# Substitutions in a minibinder against a DUF402 domain-containing protein

The binder covers a surface of a DUF402 domain-containing protein from Actinomycetes that comprises an exposed β-strand edge, a neighbouring partly hydrophobic patch and a rim of charged residues. All structures and changes in binding described here are computed predictions, not measurements.

Target sequence: MTGTAEGTGSRIRVQKRKWALPGGDGPRLATEWDARVLGTDAFGTWLFCAEGETHRRSDGRPLVVPSDGVQLMPASGWWAAWWWRKEHWIGVDICTPPVLDAAGWSYVDLELDLARLADGTVLLVDEDEFEQAITEYRLPSEVITAARAEAASLRGRLADAAEPVVAAGWQWLQLV

Starting binder, 63 residues: MKTSDISKATKVKIAKFLVQYYKFIDGFDFDVDEDGVTVTVEVEVSRNEDGTLSVKFRVVKIN

The two are predicted to dock like this:
Amino acid sequence: MTGTAEGTGSRIRVQKRKWALPGGDGPRLATEWDARVLGTDAFGTWLFCAEGETHRRSDGRPLVVPSDGVQLMPASGWWAAWWWRKEHWIGVDICTPPVLDAAGWSYVDLELDLARLADGTVLLVDEDEFEQAITEYRLPSEVITAARAEAASLRGRLADAAEPVVAAGWQWLQLV
Amino acid sequence: MKTSDISKATKVKIAKFLVQYYKFIDGFDFDVDEDGVTVTVEVEVSRNEDGTLSVKFRVVKIN
């Protein structure tokens, strides 16, 4: 099942949400898509989306997937990450820990991102957007603390050439 | 359009371009086409003590 050339893995819904002001209907849906489940290892659950697939934005406009990619839903922690075949880079969302239920996977994006480029360069993206979100959405203190701790931890891990999760994602992507 | 409306893929593509050309690590203006609207974004890149790069985006013009 996992990694077959014939693409017979099960499909699962993924919902990326954004934080909303207190008193509303809770975190709002920003994007949703269906992904192929590749399998699970010690790092978590690995999903696949193919170049050319359309992810559905809440405003109705399509988001066309620009490259084959695998996404990790980690076993623990405040993040989710993509390994992209084109340009050989990793994108990391700092987010609430992804949860799996009857509707599929979901997580709430916290506006703070990291990237690891093909040459190993690590970027920390939108720090100012995160600081603004704290005030705008009145993020709980425990969420702020967790997001900062995870970003600091991943910043070091992504900079390490020997980081095992980096290699794991490329290995999963090679199977598709 | 706000900075947060610019896709992560677009932001990383811009950052990758700037990193590739090292000497352009100060703020630069880029035109991007998001949601049928062309916007000009200012991009600031700074180097942290541990060698990682912080990248910030600010919409400065809507065309």

At the start, the binder's third strand pairs with target residues Val122 to Asp126, while its helix lies against target Trp89, Asp113 and Ala115. Each step modifies the incumbent, the best design so far, and is compared with it.

## Step 1: N48L

With N48L, in the binder's second strand, the modelled interface improves. Asn48 rests against target Arg155, whereas leucine only grazes Arg155 and Leu124. Binder Thr52 gains contact with target Leu123 and Leu124, although hydrogen bonds to target Arg155 and Glu127 disappear. The benefit may therefore come from closer nonpolar packing nearby. N48L is carried forward.

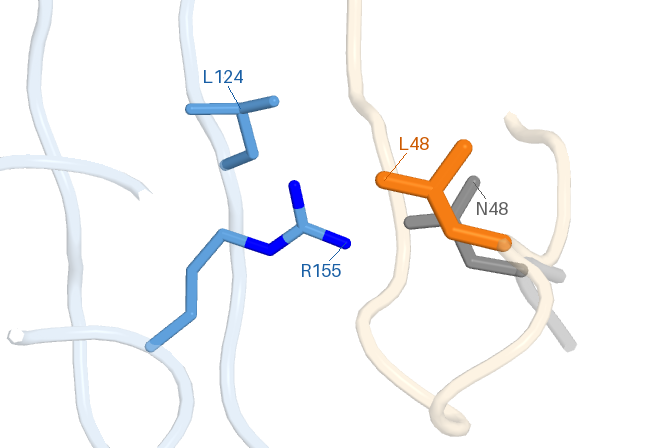
N48L beside target Leu124 and Arg155, with the old side chain in gray, the new one in orange and target residues in blue. Each close-up shows one of several predicted models, with close polar atoms joined by dashes; the discussion ignores those that don't recur across predictions.

## Step 2: K16R

The helix substitution K16R is predicted to be helpful. Lysine forms a salt bridge with target Glu87 and touches Leu117; arginine lies against both without that bridge. Its broad, flat guanidinium group may cover this mixed acidic and nonpolar spot better. K16R is retained.

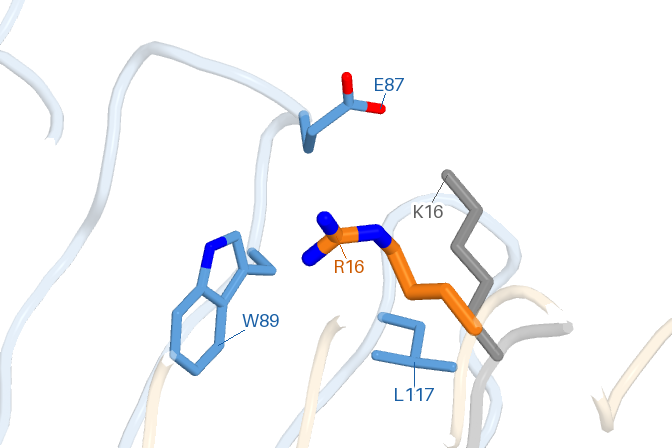
K16R with target Glu87, Trp89 and Leu117.

## Step 3: T3Y and K56Y

When T3Y and K56Y are introduced together, the modelled interface deteriorates sharply. In the binder's N-terminal loop, Tyr3 loses threonine's contact with target Glu129. In the third strand, Tyr56 keeps lysine's contact with target Asp128 and adds Glu127, but removes a positive charge beside these acids. Binder Lys8 also loses its hydrogen bond to the target Val92 backbone and approaches the like-charged target Lys16. The two substitutions cannot be separated, and both are discarded.

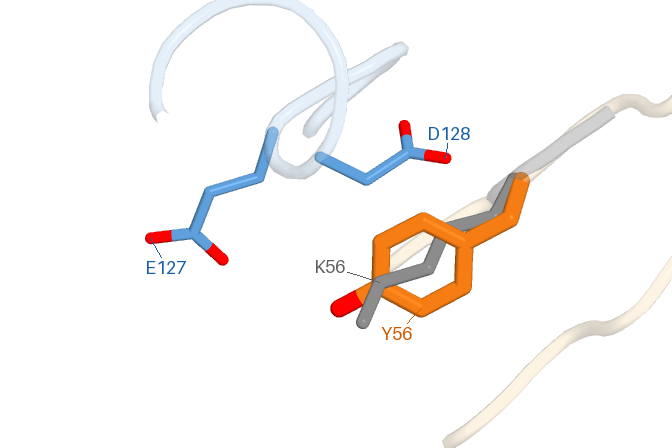
K56Y with target Glu127 and Asp128.

## Step 4: D50W

D50W, in the loop before the binder's third strand, is predicted to be harmful. Aspartate forms a salt bridge with target Arg155, while tryptophan leans on Arg155 and Gly156. The added surface apparently fails to repay the lost charge pair, and binder Thr52 loses contact with target Leu124. Asp50 stays.

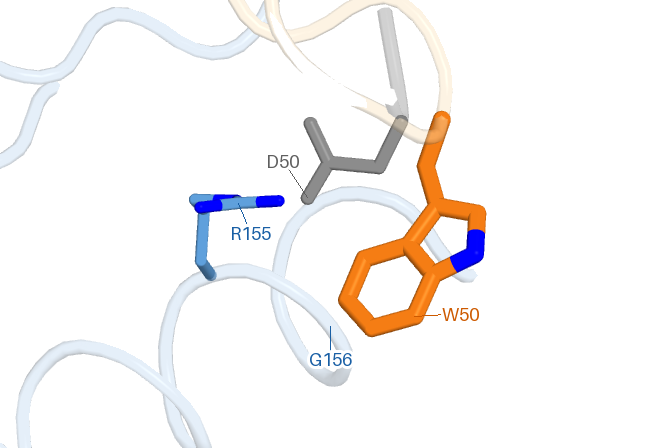
D50W with target Arg155 and Gly156.

## Step 5: A15R and D35P

The modelled interface deteriorates with the pair A15R and D35P. In the helix, Ala15 brushes target Leu123, whereas arginine finds no lasting partner. Proline at loop position 35 removes the salt bridge to target Arg57. The binder moves on the surface, gaining helix contacts with target Leu117, Asp119 and Trp89 but losing links to Val92, Asp93 and Glu129. Either substitution could be responsible, and neither is kept.

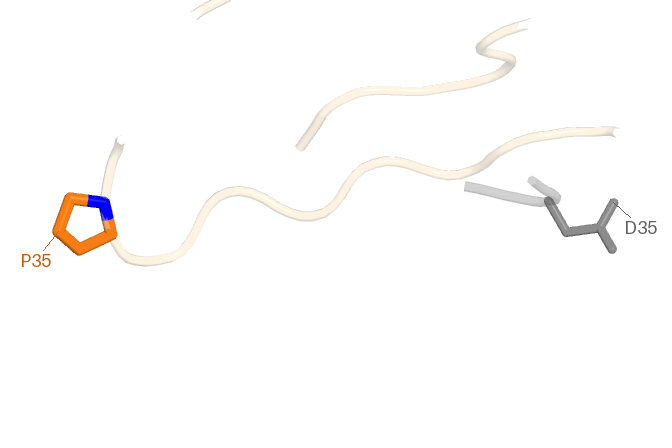
D35P, with the old binder overlaid on the new pose and no target residue near enough to draw.

## Step 6: V12Q and L53T

Combining V12Q with L53T is predicted to be very harmful. In the helix, Gln12 touches target Trp89 as valine does. In the third strand, Thr53 preserves the backbone hydrogen bonds to target Val122 and Leu124 and the contact with Leu123, but loses Thr121. Both substitutions put polar groups against hydrophobic surface, a plausible cost that cannot be assigned to either alone. The incumbent stands.

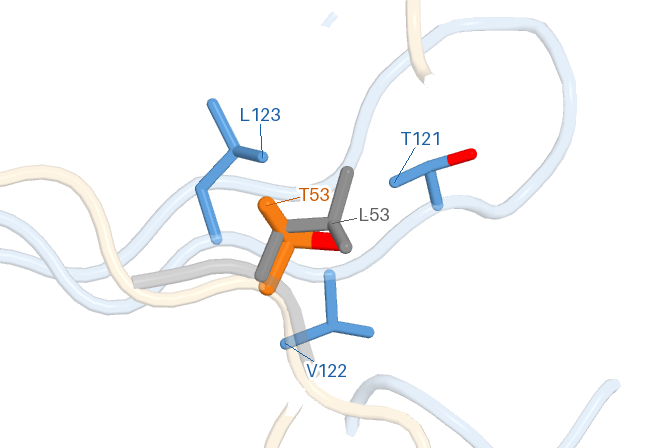
L53T with target Thr121, Val122 and Leu123.

## Step 7: S54F

S54F, also in the third strand, makes the modelled interface deteriorate severely. Serine only skims target Leu124 and Glu127, whereas phenylalanine presses against both, and binder Thr52 loses contact with Leu124. A rigid nonpolar ring may shield the Glu127 carboxylate from water without offering a polar partner. Serine remains.

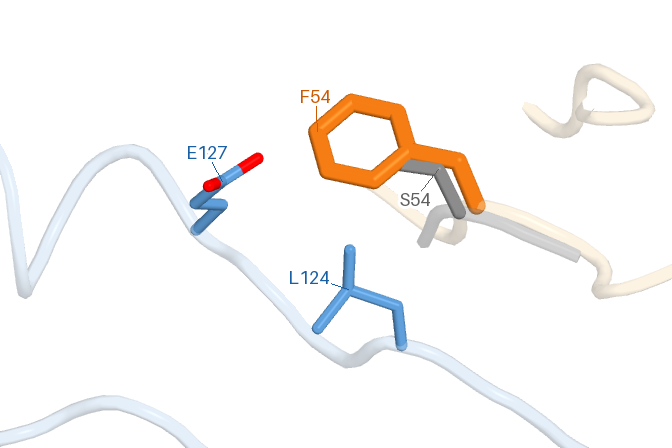
S54F with target Leu124 and Glu127.

## Step 8: K8L

For K8L, in the helix, the modelled interface improves. Lysine forms salt bridges with target Asp93 and Asp113 and a hydrogen bond to the Val92 backbone. Leucine gives these up and nestles against target Trp89, Gly91, Asp113 and Val125, while binder Ala9 also reaches Trp89. Burying a hydrophobic side chain here seems worth more than the polar network, perhaps because lysine is costly to strip of water. K8L joins the incumbent.

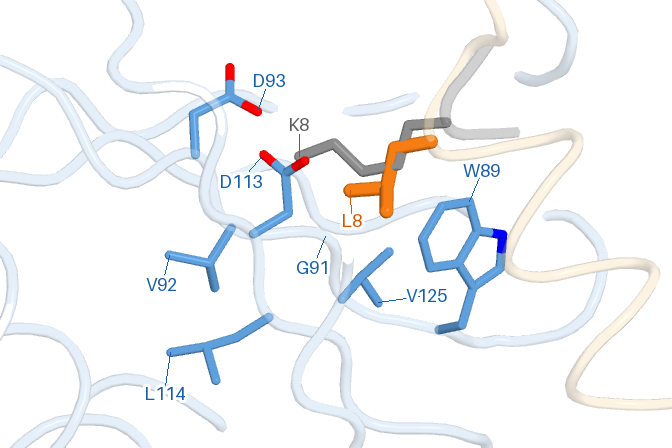
K8L among target Trp89, Gly91, Val92, Asp93, Asp113, Leu114 and Val125.

## Step 9: T3N and K56R

Together, T3N and K56R are predicted to be harmless but bring no gain. Asn3 keeps the loop's contact with target Glu129, and Arg56 keeps the strand's contact with Asp128. Preserved polarity and charge probably explain why this pair is tolerated where the tyrosines are not. Neither substitution is adopted.

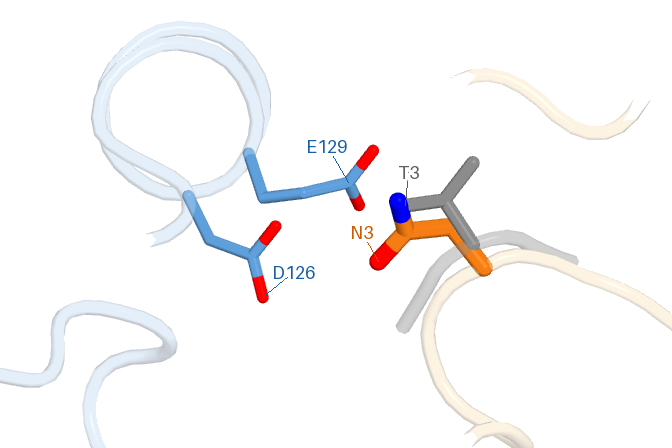
T3N with target Asp126 and Glu129.

## Step 10: F57N

The modelled interface deteriorates greatly with F57N in the third strand. Phenylalanine has only light contacts with target Val125, Asp126, Asp128 and Glu129. With asparagine, a backbone hydrogen bond to Asp128 appears and the binder adopts another orientation. Such light contacts hardly explain the loss, so the ring may support the binder's own fold. Phe57 is preserved.

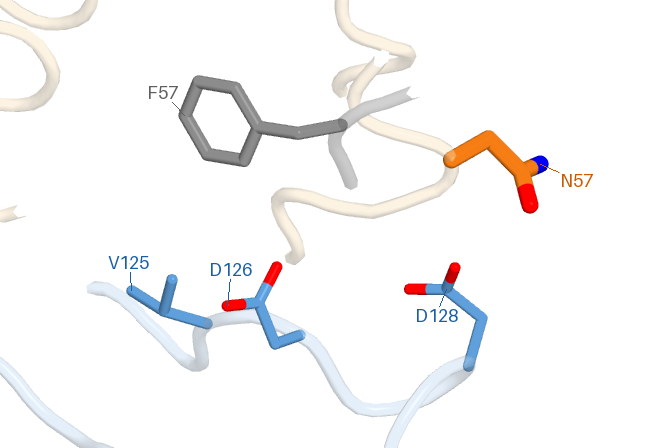
F57N with target Val125, Asp126 and Asp128.

## Step 11: K2N

K2N, in the N-terminal loop, leaves the modelled interface essentially unchanged. Lysine's marginal contact with target Glu136 disappears, while binder Thr3 and Lys11 form polar links to target Glu129. Position 2 appears to contribute little, and the incumbent is kept.

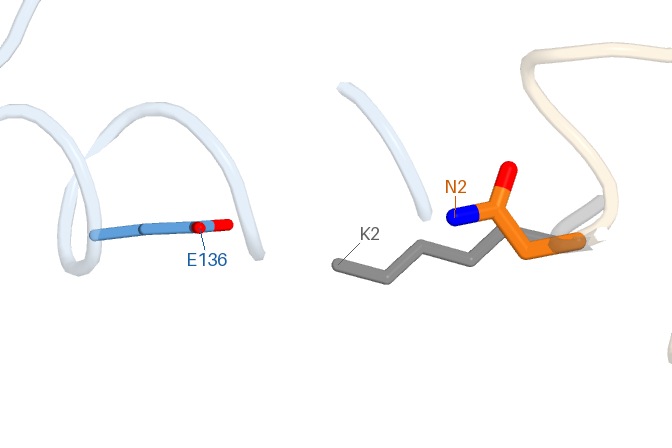
K2N with target Glu136.

## Step 12: K2R

K2R is predicted to be neutral. Arginine turns lysine's glancing contact with target Glu136 into a salt bridge, but a charge pair at a probably exposed, mobile terminus may be worth little. Lys2 stays.

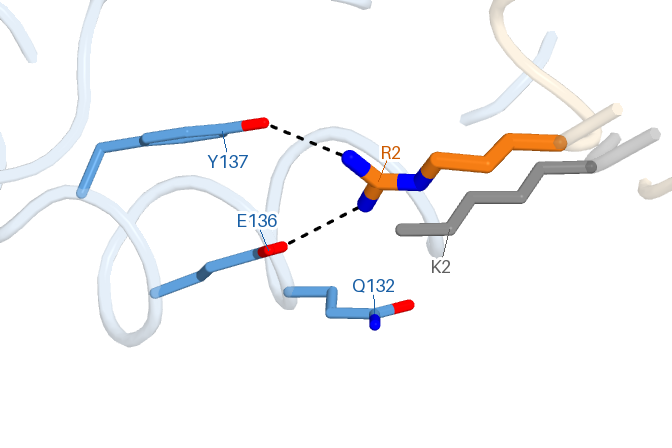
K2R with target Gln132, Glu136 and Tyr137.

## Step 13: V12I

In the helix, V12I is predicted to be harmless. Isoleucine keeps valine's contact with target Trp89 and adds Ala115, while binder Lys11 loses contact with target Val125. The site seems to accept the extra carbon without rewarding it, so valine remains.

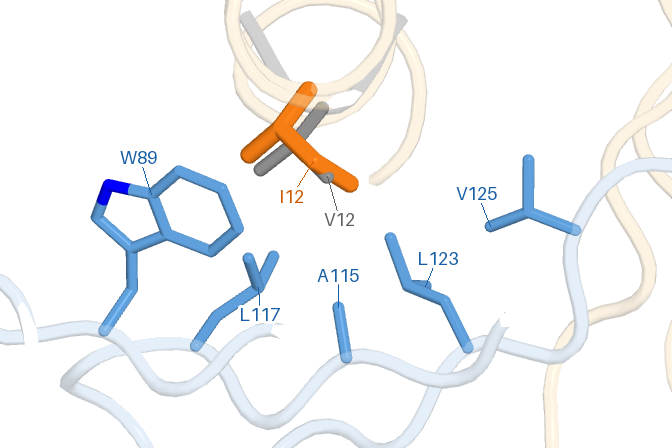
V12I with target Trp89, Ala115, Leu117, Leu123 and Val125.

## Step 14: V12A

With V12A, the modelled interface deteriorates. Alanine still touches target Trp89, but its methyl group probably fills the space less well than valine or isoleucine. The substitution is dropped.

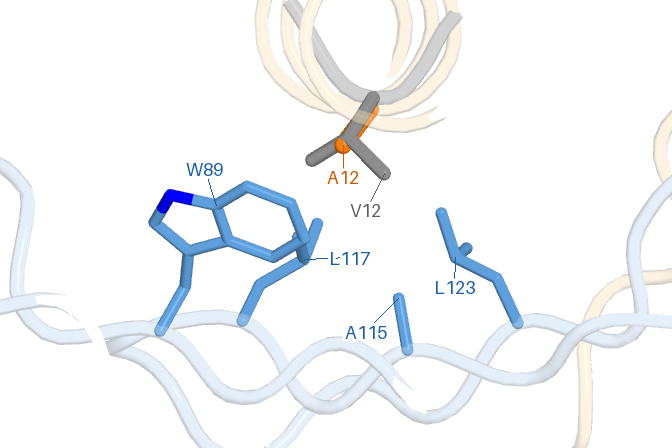
V12A with target Trp89, Ala115, Leu117 and Leu123.

## Step 15: S54R

S54R has no appreciable effect on the modelled interface. In place of serine's faint contacts with target Leu124 and Glu127, arginine forms a salt bridge with Glu127. Bulk alone is thus unlikely to explain the phenylalanine result; a flexible, charged side chain appears compatible with the neighbouring acid. Ser54 is kept.

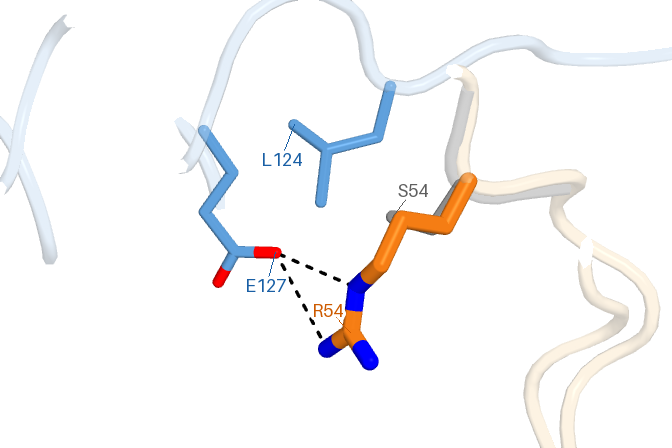
S54R with target Leu124 and Glu127.

## Step 16: Q20R and V45I

The pair Q20R, in the helix, and V45I, in the second strand, is predicted to be helpful. Neither position holds a persistent contact with the target before or after, so the contacts do not explain the gain. Better internal packing or long-range attraction to the acidic surface is possible, but neither substitution can be credited alone. Both are carried forward.

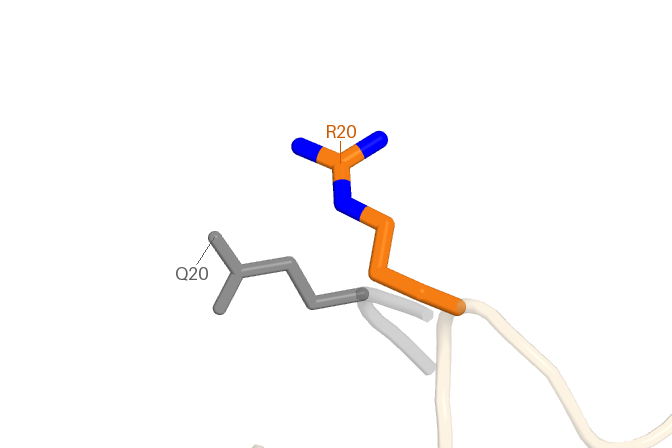
Q20R, with no target residue near enough to draw.

## The resulting design

The best design carries K8L, K16R, Q20R, V45I and N48L. Its interface is modelled with confidence and is predicted to be much better than that of the starting binder.

Final sequence: MKTSDISLATKVKIARFLVRYYKFIDGFDFDVDEDGVTVTVEVEISRLEDGTLSVKFRVVKIN

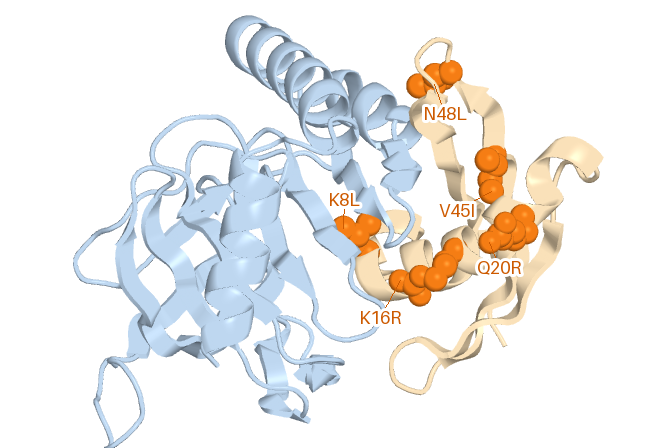
The whole final complex, with the target in pale blue, the binder in pale orange and side chains that differ from the start as orange spheres.

## What the predictions favor for this target

The modelled interface rests on a strand and a helix. Binder Leu53 and Val55 pair through their backbones with target Val122, Leu124 and Asp126, and both lie against Leu123. On the helix, the predictions favor leucine at position 8 and valine or isoleucine at 12, covering target Trp89 and its surroundings.

At the rim, they favor binder Arg16 beside target Glu87 and Leu117, Asp50 opposite target Arg155, and leucine at 48. The best design also keeps salt bridges from binder Lys11 to target Asp126 and from binder Glu34 and Asp35 to target Arg57, though none is tested in isolation. Binder position 54 tolerates serine or arginine, and Phe57 is best kept despite its sparse contacts.

The predictions disfavor alanine at binder position 12, tryptophan at 50, phenylalanine at 54 and asparagine at 57. They also disfavor the pairs V12Q with L53T, T3Y with K56Y, and A15R with D35P. Extra peripheral salt bridges bring no predicted gain here, whereas well-fitted hydrophobic contact near target Trp89 does.